Mutating an antibody Fv against a copper chaperone

The target was a copper chaperone from Bacteroidota, or possibly one domain of it: MKTIELKIPNLKCMGCVNTVHSNLKKMDGVVNVDSNLSTKTTVVEYDENIVTPEAMVKTLGSIGYPVE

The starting heavy chain (HC) and light chain (LC), each numbered sequentially, were: VH: EVQLVESGGGLVKPGGSLRLSCAASGFTFDKSVMSWVRQTPEKRLEWVATIMQKGAYKYFPDSVQGRFTISRDNAKNSLYLQMNSLRAEDTAVYYCARFVVKGGESYLDSWGQGTTVTVSS VL: DIVMTQTPLSLSVTPGQPASISCKSSQSLLNSDGNNYLNWYLQKPGQSPQLLIYLASNRFSGVPDRFSGSGSGTDFTLKISRVEAEDVGVYYCLQLVELPYTFGGGTKVEIK

Backbone model:
Amino acid sequence: MKTIELKIPNLKCMGCVNTVHSNLKKMDGVVNVDSNLSTKTTVVEYDENIVTPEAMVKTLGSIGYPVE
Amino acid sequence: EVQLVESGGGLVKPGGSLRLSCAASGFTFDKSVMSWVRQTPEKRLEWVATIMQKGAYKYFPDSVQGRFTISRDNAKNSLYLQMNSLRAEDTAVYYCARFVVKGGESYLDSWGQGTTVTVSS
Amino acid sequence: DIVMTQTPLSLSVTPGQPASISCKSSQSLLNSDGNNYLNWYLQKPGQSPQLLIYLASNRFSGVPDRFSGSGSGTDFTLKISRVEAEDVGVYYCLQLVELPYTFGGGTKVEIK
Repeated sequence: MKTIELKIPNLKCMGCVNTVHSNLKKMDGVVNVDSNLSTKTTVVEYDENIVTPEAMVKTLGSIGYPVE
Repeated sequence: EVQLVESGGGLVKPGGSLRLSCAASGFTFDKSVMSWVRQTPEKRLEWVATIMQKGAYKYFPDSVQGRFTISRDNAKNSLYLQMNSLRAEDTAVYYCARFVVKGGESYLDSWGQGTTVTVSS
Repeated sequence: DIVMTQTPLSLSVTPGQPASISCKSSQSLLNSDGNNYLNWYLQKPGQSPQLLIYLASNRFSGVPDRFSGSGSGTDFTLKISRVEAEDVGVYYCLQLVELPYTFGGGTKVEIK
């Protein structure tokens, strides 16, 4: 299990958080997702043998929430 | 049936402290984002605080940042607002509200009846 | 902070006549998901606020169809097609696109 912090500049509102969380939680290997609107960051706990940060970044970019 | 009941309001002197409580029922409290909103004597509505479902993240406007703390006890279905260093401009009716975030929807759908805080010498 | 400006400040309406309330924001409320995060509330005398419209144009459950919301970006309108006695109170708009969340100053609707 690993944890990563993703900086997401478009993370501005509670609806944004819901959209990001829903799409990340659908990915096999994602265990936990938490977001901070003050810092515009999402912390993901994941199984590194199942999913990669690159896959998360690609998914988020495709739905309008590109990672820095 | 969603119910939110605020308590703990009263008269307090400037610089004083007060703790508000909100008892929740009729919904899954630990899966809901919760907020405090206040209404001034001039009838303006002001957002005061929001707390995420697990209580790890909390948000405040600059006007109360550092003076107010929001907390929740999910085992007791209770929301709290600790107000310190109170000022005259904090005089208001304080509402507890459920913040619905669902599939891109975002709104405050349920509000309590409010509890009155008066800050006066 | 996003400033929300409501006009008019008050409105006196003959029963059965239409009413229109404007809410203008200092910044766009259109989010990257295509939604306008603008909600409308009614506070009836002696009551707490109740939700009428969310995402600019969607009626909340149980809200009569005489209420409609429209607009996008910075200019939003709430319309009541035929005002009834139960519609009196103060109407507020609220933006939820960006912290800090901010309300309009309110529009009082009365029956004359």

All structures and outcomes here are computational: a prediction, not an assay, decided each verdict.

The predicted binding of the LC Y37I, V97I and L99T variant fell short of the parent sequence, meaning the best design so far. In the parent, LC Tyr37 lay against target Cys13 and Gly15, LC Leu99 met target Leu37, and LC Val97 grazed target Lys12 and Cys13. The variant could not be placed reliably, so a loss of nonpolar packing was only a possible cause.

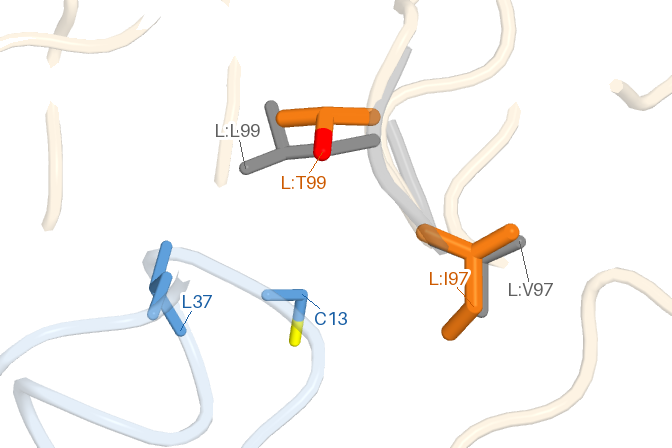
LC V97I and L99T laid onto the parent's pose, with old side chains gray, new ones orange, and target Cys13 and Leu37 blue. Throughout, dashed lines are the polar contacts of just the one model drawn; a bond that most other predictions lack is treated as absent in the text.

Between the parent sequence and the variant with HC Y59W plus LC N31S and S32T, the better predicted binder was the parent. HC Tyr59 had rested on target Leu37 and hydrogen-bonded to its backbone, while both LC residues brushed the area around target Tyr65. Tryptophan is bulkier and lacks tyrosine's hydroxyl, but no dependable structure emerged to show whether that mattered.

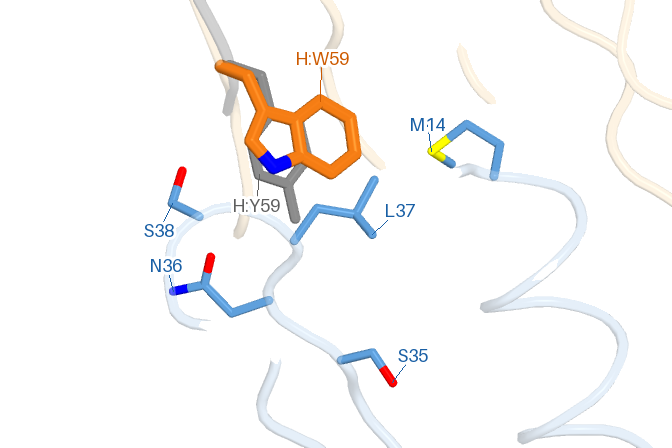
HC Y59W laid onto the parent's pose, with target Met14 and Ser35 through Ser38.

The computed binding outlook for HC Y57F, K102R and G103R was negative. HC Tyr57 had covered the target strand from Asp34 to Asn36, and HC Lys102 and Gly103 had just reached target Asn18. The variant's position was uncertain, leaving the missing hydroxyl and the bulkier loop both under suspicion.

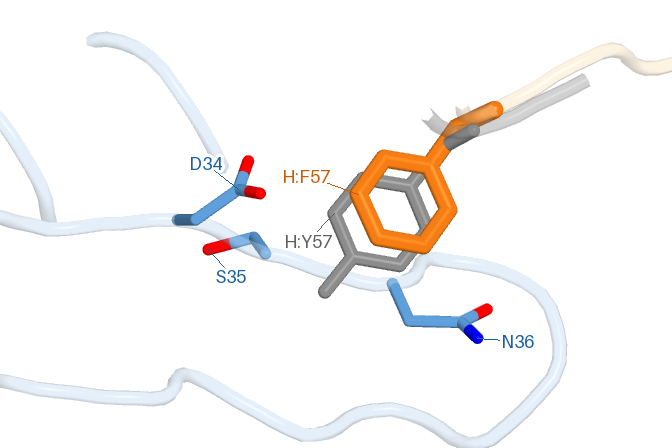
HC Y57F beside target Asp34, Ser35 and Asn36.

For HC G103E with LC E98L and L99K, predicted binding was lower. HC Gly103 and LC Glu98 had made only glancing contacts, with target Asn18 and Lys12 respectively, whereas LC Leu99 had leaned on target Leu37. A charged lysine would plausibly suit that nonpolar neighbour poorly, although the modelled complex was too uncertain to tell.

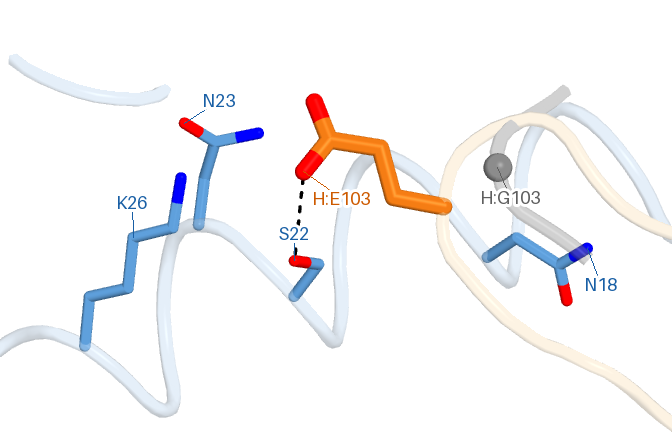
HC G103E with target Asn18, Ser22, Asn23 and Lys26.

HC F99I and G103S with LC S32M left the binder's predicted potency about the same, and the parent sequence was kept. HC Ile99 lost the contact that phenylalanine had made with target Met14, and HC Ser103 stayed marginal. Meanwhile, the longer LC Met32 settled against target Asn10 and Tyr65, and the HC Lys102 backbone gained a hydrogen bond to target Asn18. Gains and losses may have cancelled.

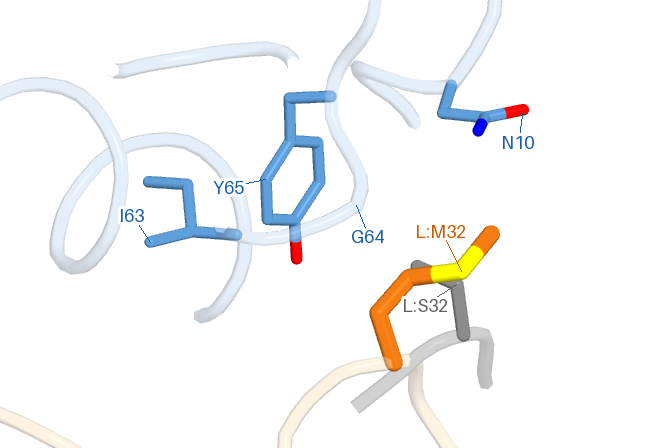
LC S32M with target Asn10, Ile63, Gly64 and Tyr65.

The binder bearing HC Y59F and S106N with LC S32R was predicted to stick less well than the parent sequence. Phenylalanine could not supply the hydrogen bond from HC Tyr59 to the target Leu37 backbone. The serines had been peripheral, HC Ser106 near target Met14 and Gly15, and LC Ser32 near target Gly64 and Tyr65. Without a trustworthy pose, the lost hydroxyl remained just one candidate.

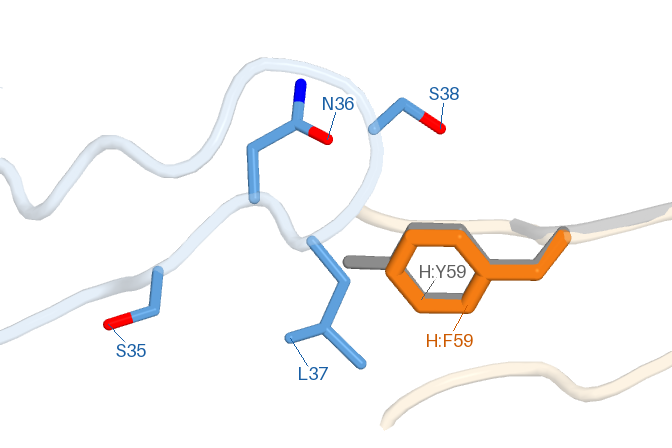
HC Y59F laid onto the parent's pose, with target Ser35 through Ser38.

In modelled binding, the variant with HC Y57D plus LC S32L and D33Y underperformed the parent sequence. Its placement was unresolved, but it exchanged the HC Tyr57 ring for a short acid near target Asp34, which could have cost packing and added repulsion. The LC mutations also enlarged two residues that had only skimmed target Tyr65.

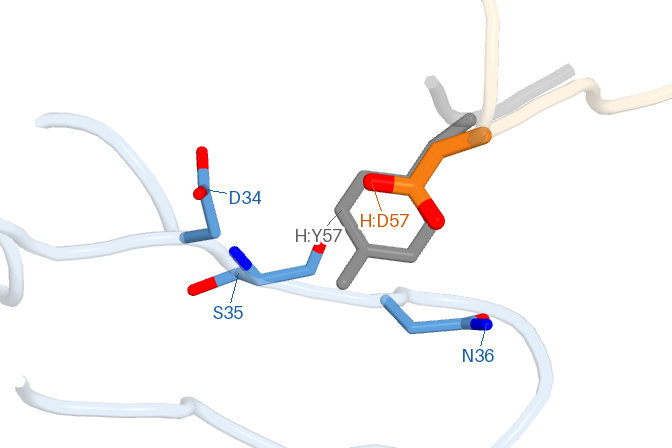
HC Y57D beside target Asp34, Ser35 and Asn36.

Of the parent sequence and the variant with HC Y57Q and K102R plus LC L99Y, the parent was expected to bind better. Glutamine took away the flat ring that had covered the target's Asp34 to Asn36 strand, tyrosine added bulk where LC Leu99 had met target Leu37, and arginine kept the charge near target Asn18. The first two seemed likelier causes, but no firm binding geometry was obtained.

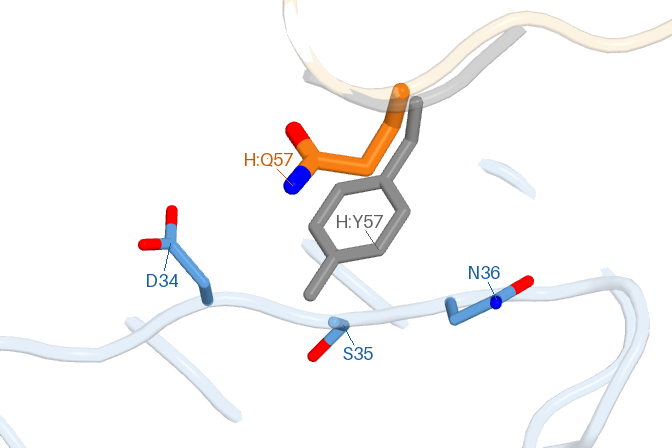
HC Y57Q laid onto the parent's pose, with target Asp34, Ser35 and Asn36.

The predicted binding outlook for HC M52I, A56K and S106E was strongly positive, and this variant became the parent sequence. Where alanine had made no lasting contact, HC Lys56 formed a salt bridge with target Asp34. HC Glu106 reached further than serine, pressing on target Met14 and hydrogen-bonding to the target Gly15 backbone. HC Ile52 retained the contact with target Met14, while LC Tyr37 lost target Gly15. The new charge pair was an attractive explanation, though no mutation was tested alone here.

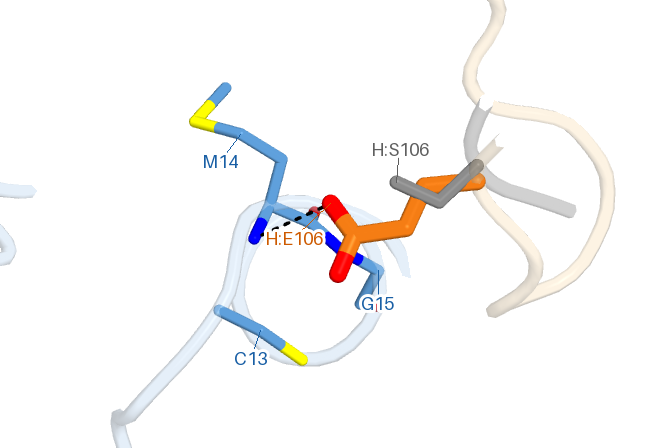
HC S106E with target Cys13, Met14 and Gly15.

For LC N31T, L96N and Y101N, computed binding was far lower. In the new parent, LC Asn31 hydrogen-bonded to target Tyr65 and LC Tyr101 to the target Met14 backbone, and neither replacement held a contact. LC position 96 stayed on the fringe near target Cys13, and LC Tyr37 lost its packing on that cysteine. Losing these links together probably explained the drop.

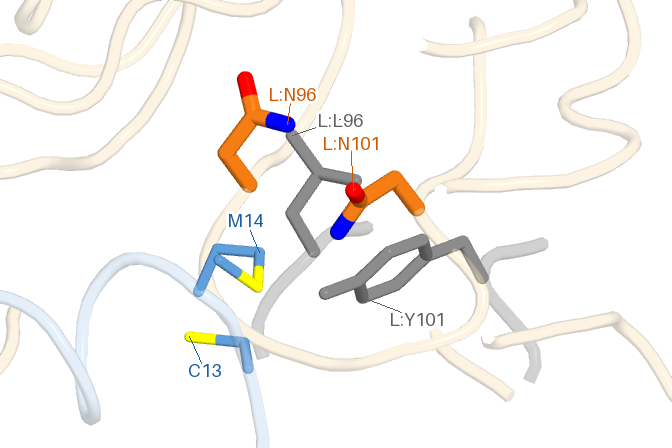
LC Y101N and L96N with target Cys13 and Met14.

HC Y59F, F99Y and V101L rendered the binder much less potent in the prediction. The first removed the hydroxyl that bonded to the target Leu37 backbone. The others added polarity or bulk to HC Phe99 and Val101, both of which had flanked target Met14. Either disturbance could have mattered, but the variant found no convincing position on the target to show which.

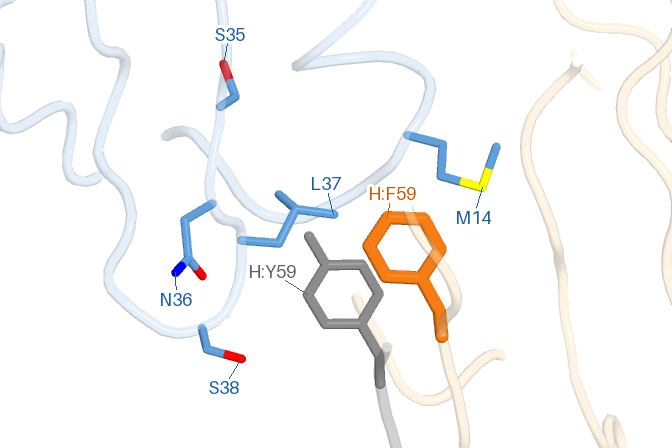
HC Y59F with target Met14 and Ser35 through Ser38.

The binder bearing HC Y57F alone was predicted to stick about as well as the parent sequence, which was retained. Phenylalanine gave up tyrosine's hydrogen bond and packing with target Asp34 but still lay over target Ser35 and Asn36. The hydroxyl therefore seemed dispensable in this background, where HC Lys56 was available to engage the same aspartate.

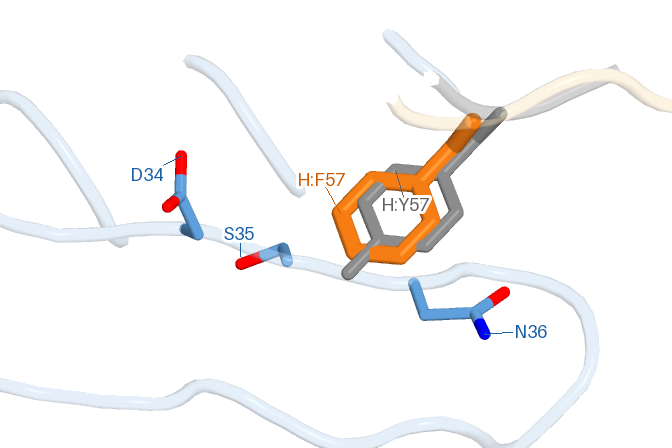
HC Y57F with target Asp34, Ser35 and Asn36.

The variant with HC K56D and G104F plus LC E98S underperformed the parent sequence in predicted binding by a wide margin. Aspartate replaced the lysine that had paired with target Asp34, presumably turning attraction into repulsion. Phenylalanine also put a large ring where HC Gly104 had brushed target Asn18, and serine shortened the LC Glu98 side chain that had rested on target Lys12. The charge reversal was a likely contributor, but the model could not settle on a bound structure, and the three effects were not separable.

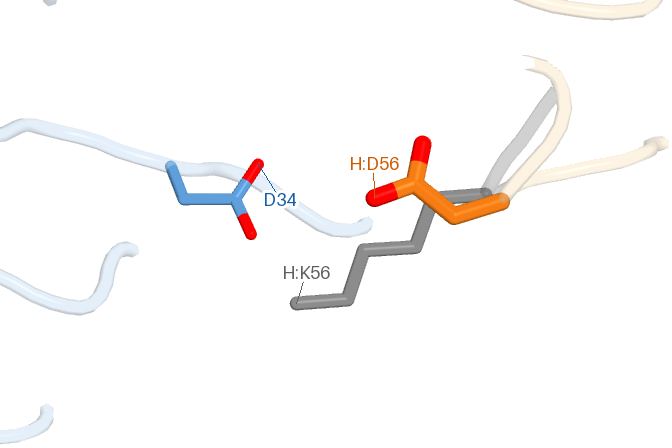
HC K56D laid onto the parent's pose, beside target Asp34.

Of the parent sequence and the HC E106S variant, the better predicted binder was the variant, which became the new parent. The restored serine only grazed target Gly15, giving up glutamate's hydrogen bond to that backbone and its contact with target Met14. However, LC Tyr37 regained target Gly15, and LC Tyr101 closed onto target Cys13, suggesting that glutamate had competed with these rings for room. The reversal also showed that HC M52I and A56K together sufficed for the earlier gain.

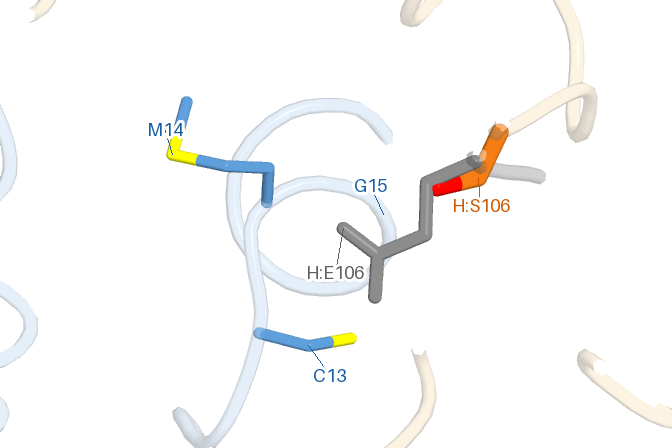
HC E106S with target Cys13, Met14 and Gly15.

The computed binding outlook for HC S32T and Q53P with LC L99I was positive, and all three mutations were carried forward. Neither HC position held a contact with the target before or after. LC Ile99 behaved like leucine, resting on target Leu37 and keeping a main-chain hydrogen bond with target Lys12. The new contact lay elsewhere, between HC Val33 and target Met14. The neighbouring threonine or the rigid proline might have adjusted the HC loops, but the contacts of the mutated residues did not themselves explain the gain.

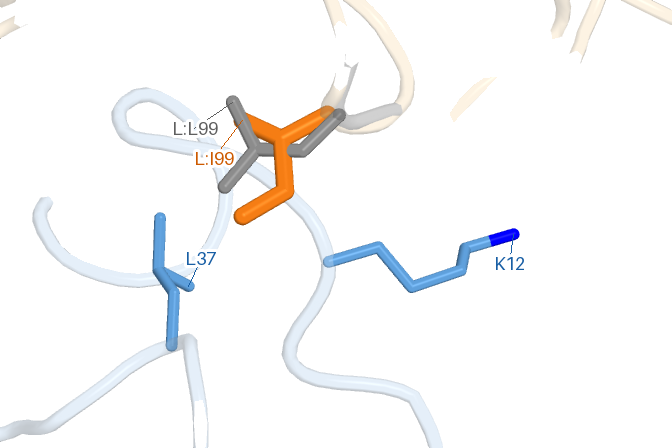
LC L99I with target Lys12 and Leu37.

For HC S106E alone, modelled binding was lower than that of the parent sequence. Where serine had just reached target Gly15, glutamate lay against target Cys13 and Met14 and hydrogen-bonded to the backbone of target Met14 and Gly15. These last two residues begin a helix, where free backbone amides generally welcome a carboxylate. HC Tyr59 also gained a contact with target Met14, while HC Val33 lost its own. The added bonds did not account for a decline, so the cost of burying a charge among the interface rings may have outweighed them.

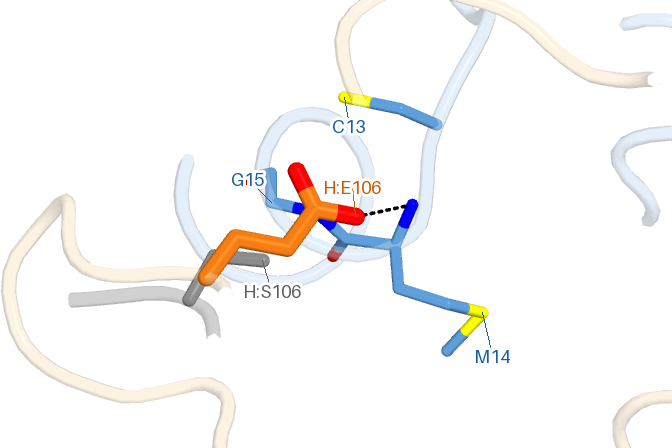
HC S106E beside target Cys13, Met14 and Gly15.

HC F99V and G103H with LC Y37Q rendered the binder less potent in the prediction. HC Val99 no longer reached target Met14, and LC Gln37 kept neither of tyrosine's contacts with target Cys13 and Gly15. The HC loop gained hydrogen bonds through its backbone, from His103 to target Asn18 and from Gly104 to target Gly15 and Thr19, and HC Tyr59 picked up target Ser38. Against that, HC Val33 lost its packing on target Met14, HC Val101 on target Asn18, and LC Ser32 on target Gly64. The new polar links apparently did not repay so much lost packing.

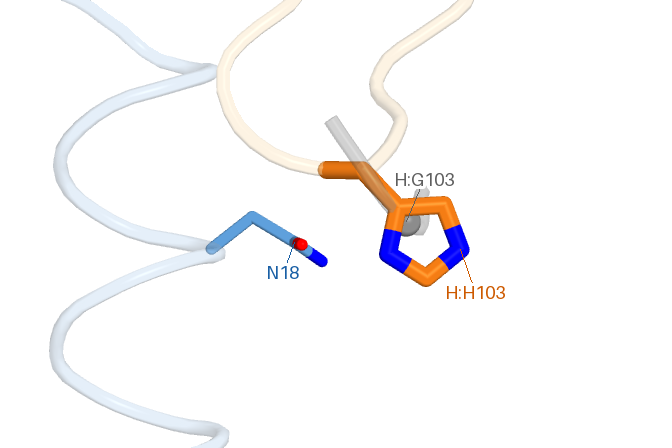
HC G103H beside target Asn18.

The binder bearing HC S106E with LC Y37V and Y101N was predicted to stick better than the parent sequence, and it took the parent's place. HC Glu106 again met target Cys13 and bonded to the backbone of target Met14 and Gly15. The smaller LC Val37 and Asn101 withdrew from that stretch, which both tyrosines had occupied. LC Asn31 now lay against target Cys13, and LC Ser32 and Asp33 gained hydrogen bonds to target Asn10 and Thr19 respectively, although LC Ser32 let go of target Gly64 and HC Ile52 of target Met14. Since glutamate alone had been unfavorable in the same parent, the LC pair made the difference. Removing the rings plausibly gave the carboxylate room to take over the start of the helix, including the backbone bond once supplied by LC Tyr101.

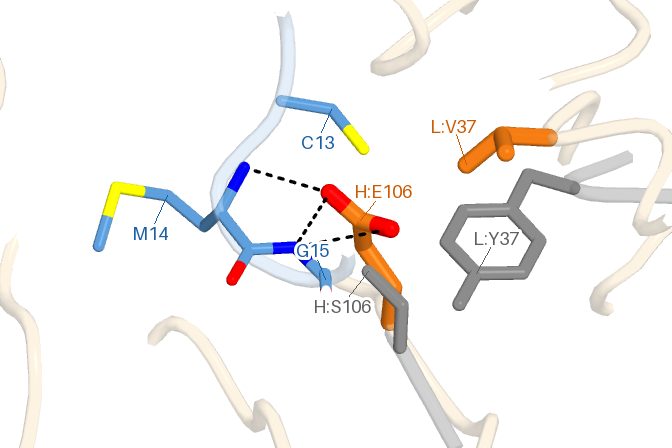
HC S106E and LC Y37V with target Cys13, Met14 and Gly15.

This last variant was the best overall, with a confidently modelled interface and far better predicted binding than the starting design. It carried HC S32T, M52I, Q53P, A56K and S106E together with LC Y37V, L99I and Y101N, and its chains were: VH: EVQLVESGGGLVKPGGSLRLSCAASGFTFDKTVMSWVRQTPEKRLEWVATIIPKGKYKYFPDSVQGRFTISRDNAKNSLYLQMNSLRAEDTAVYYCARFVVKGGEEYLDSWGQGTTVTVSS VL: DIVMTQTPLSLSVTPGQPASISCKSSQSLLNSDGNNVLNWYLQKPGQSPQLLIYLASNRFSGVPDRFSGSGSGTDFTLKISRVEAEDVGVYYCLQLVEIPNTFGGGTKVEIK

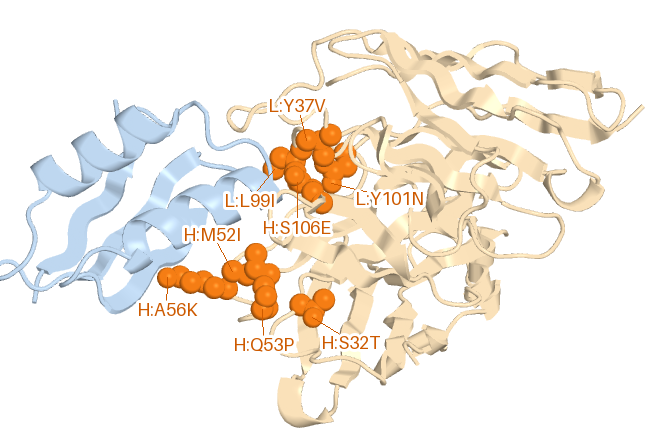
The whole final complex, with the target pale blue, the binder pale orange, and side chains that differ from the start as orange spheres.

Along the target's Asp34 to Leu37 stretch, the predictions favored a lysine at HC 56 to pair with target Asp34 and an aromatic ring at HC 57 to cover target Ser35 and Asn36. Phenylalanine served as well as tyrosine there once the lysine was present. At target Leu37, they favored HC Tyr59, whose hydroxyl reached the backbone, and a branched nonpolar residue, leucine or isoleucine, at LC 99. Acids at HC 56 or 57, replacements for HC Tyr59, and polar, charged or aromatic residues at LC 99 appeared only in variants with weaker predicted binding. They seemed best avoided, although each had come with other mutations.

Around target Cys13 to Gly15, the predictions favored nonpolar cover for target Met14, supplied by HC Phe99 and Val101, with the small polar LC Asn31, Ser32 and Asp33 engaging target Cys13, Asn10, Thr19 and Tyr65 between them. The start of the helix accepted either LC Tyr37 and Tyr101 with a small serine at HC 106 or, more favorably, HC Glu106 with smaller residues at both LC positions. The combination to avoid was that glutamate with both tyrosines still in place.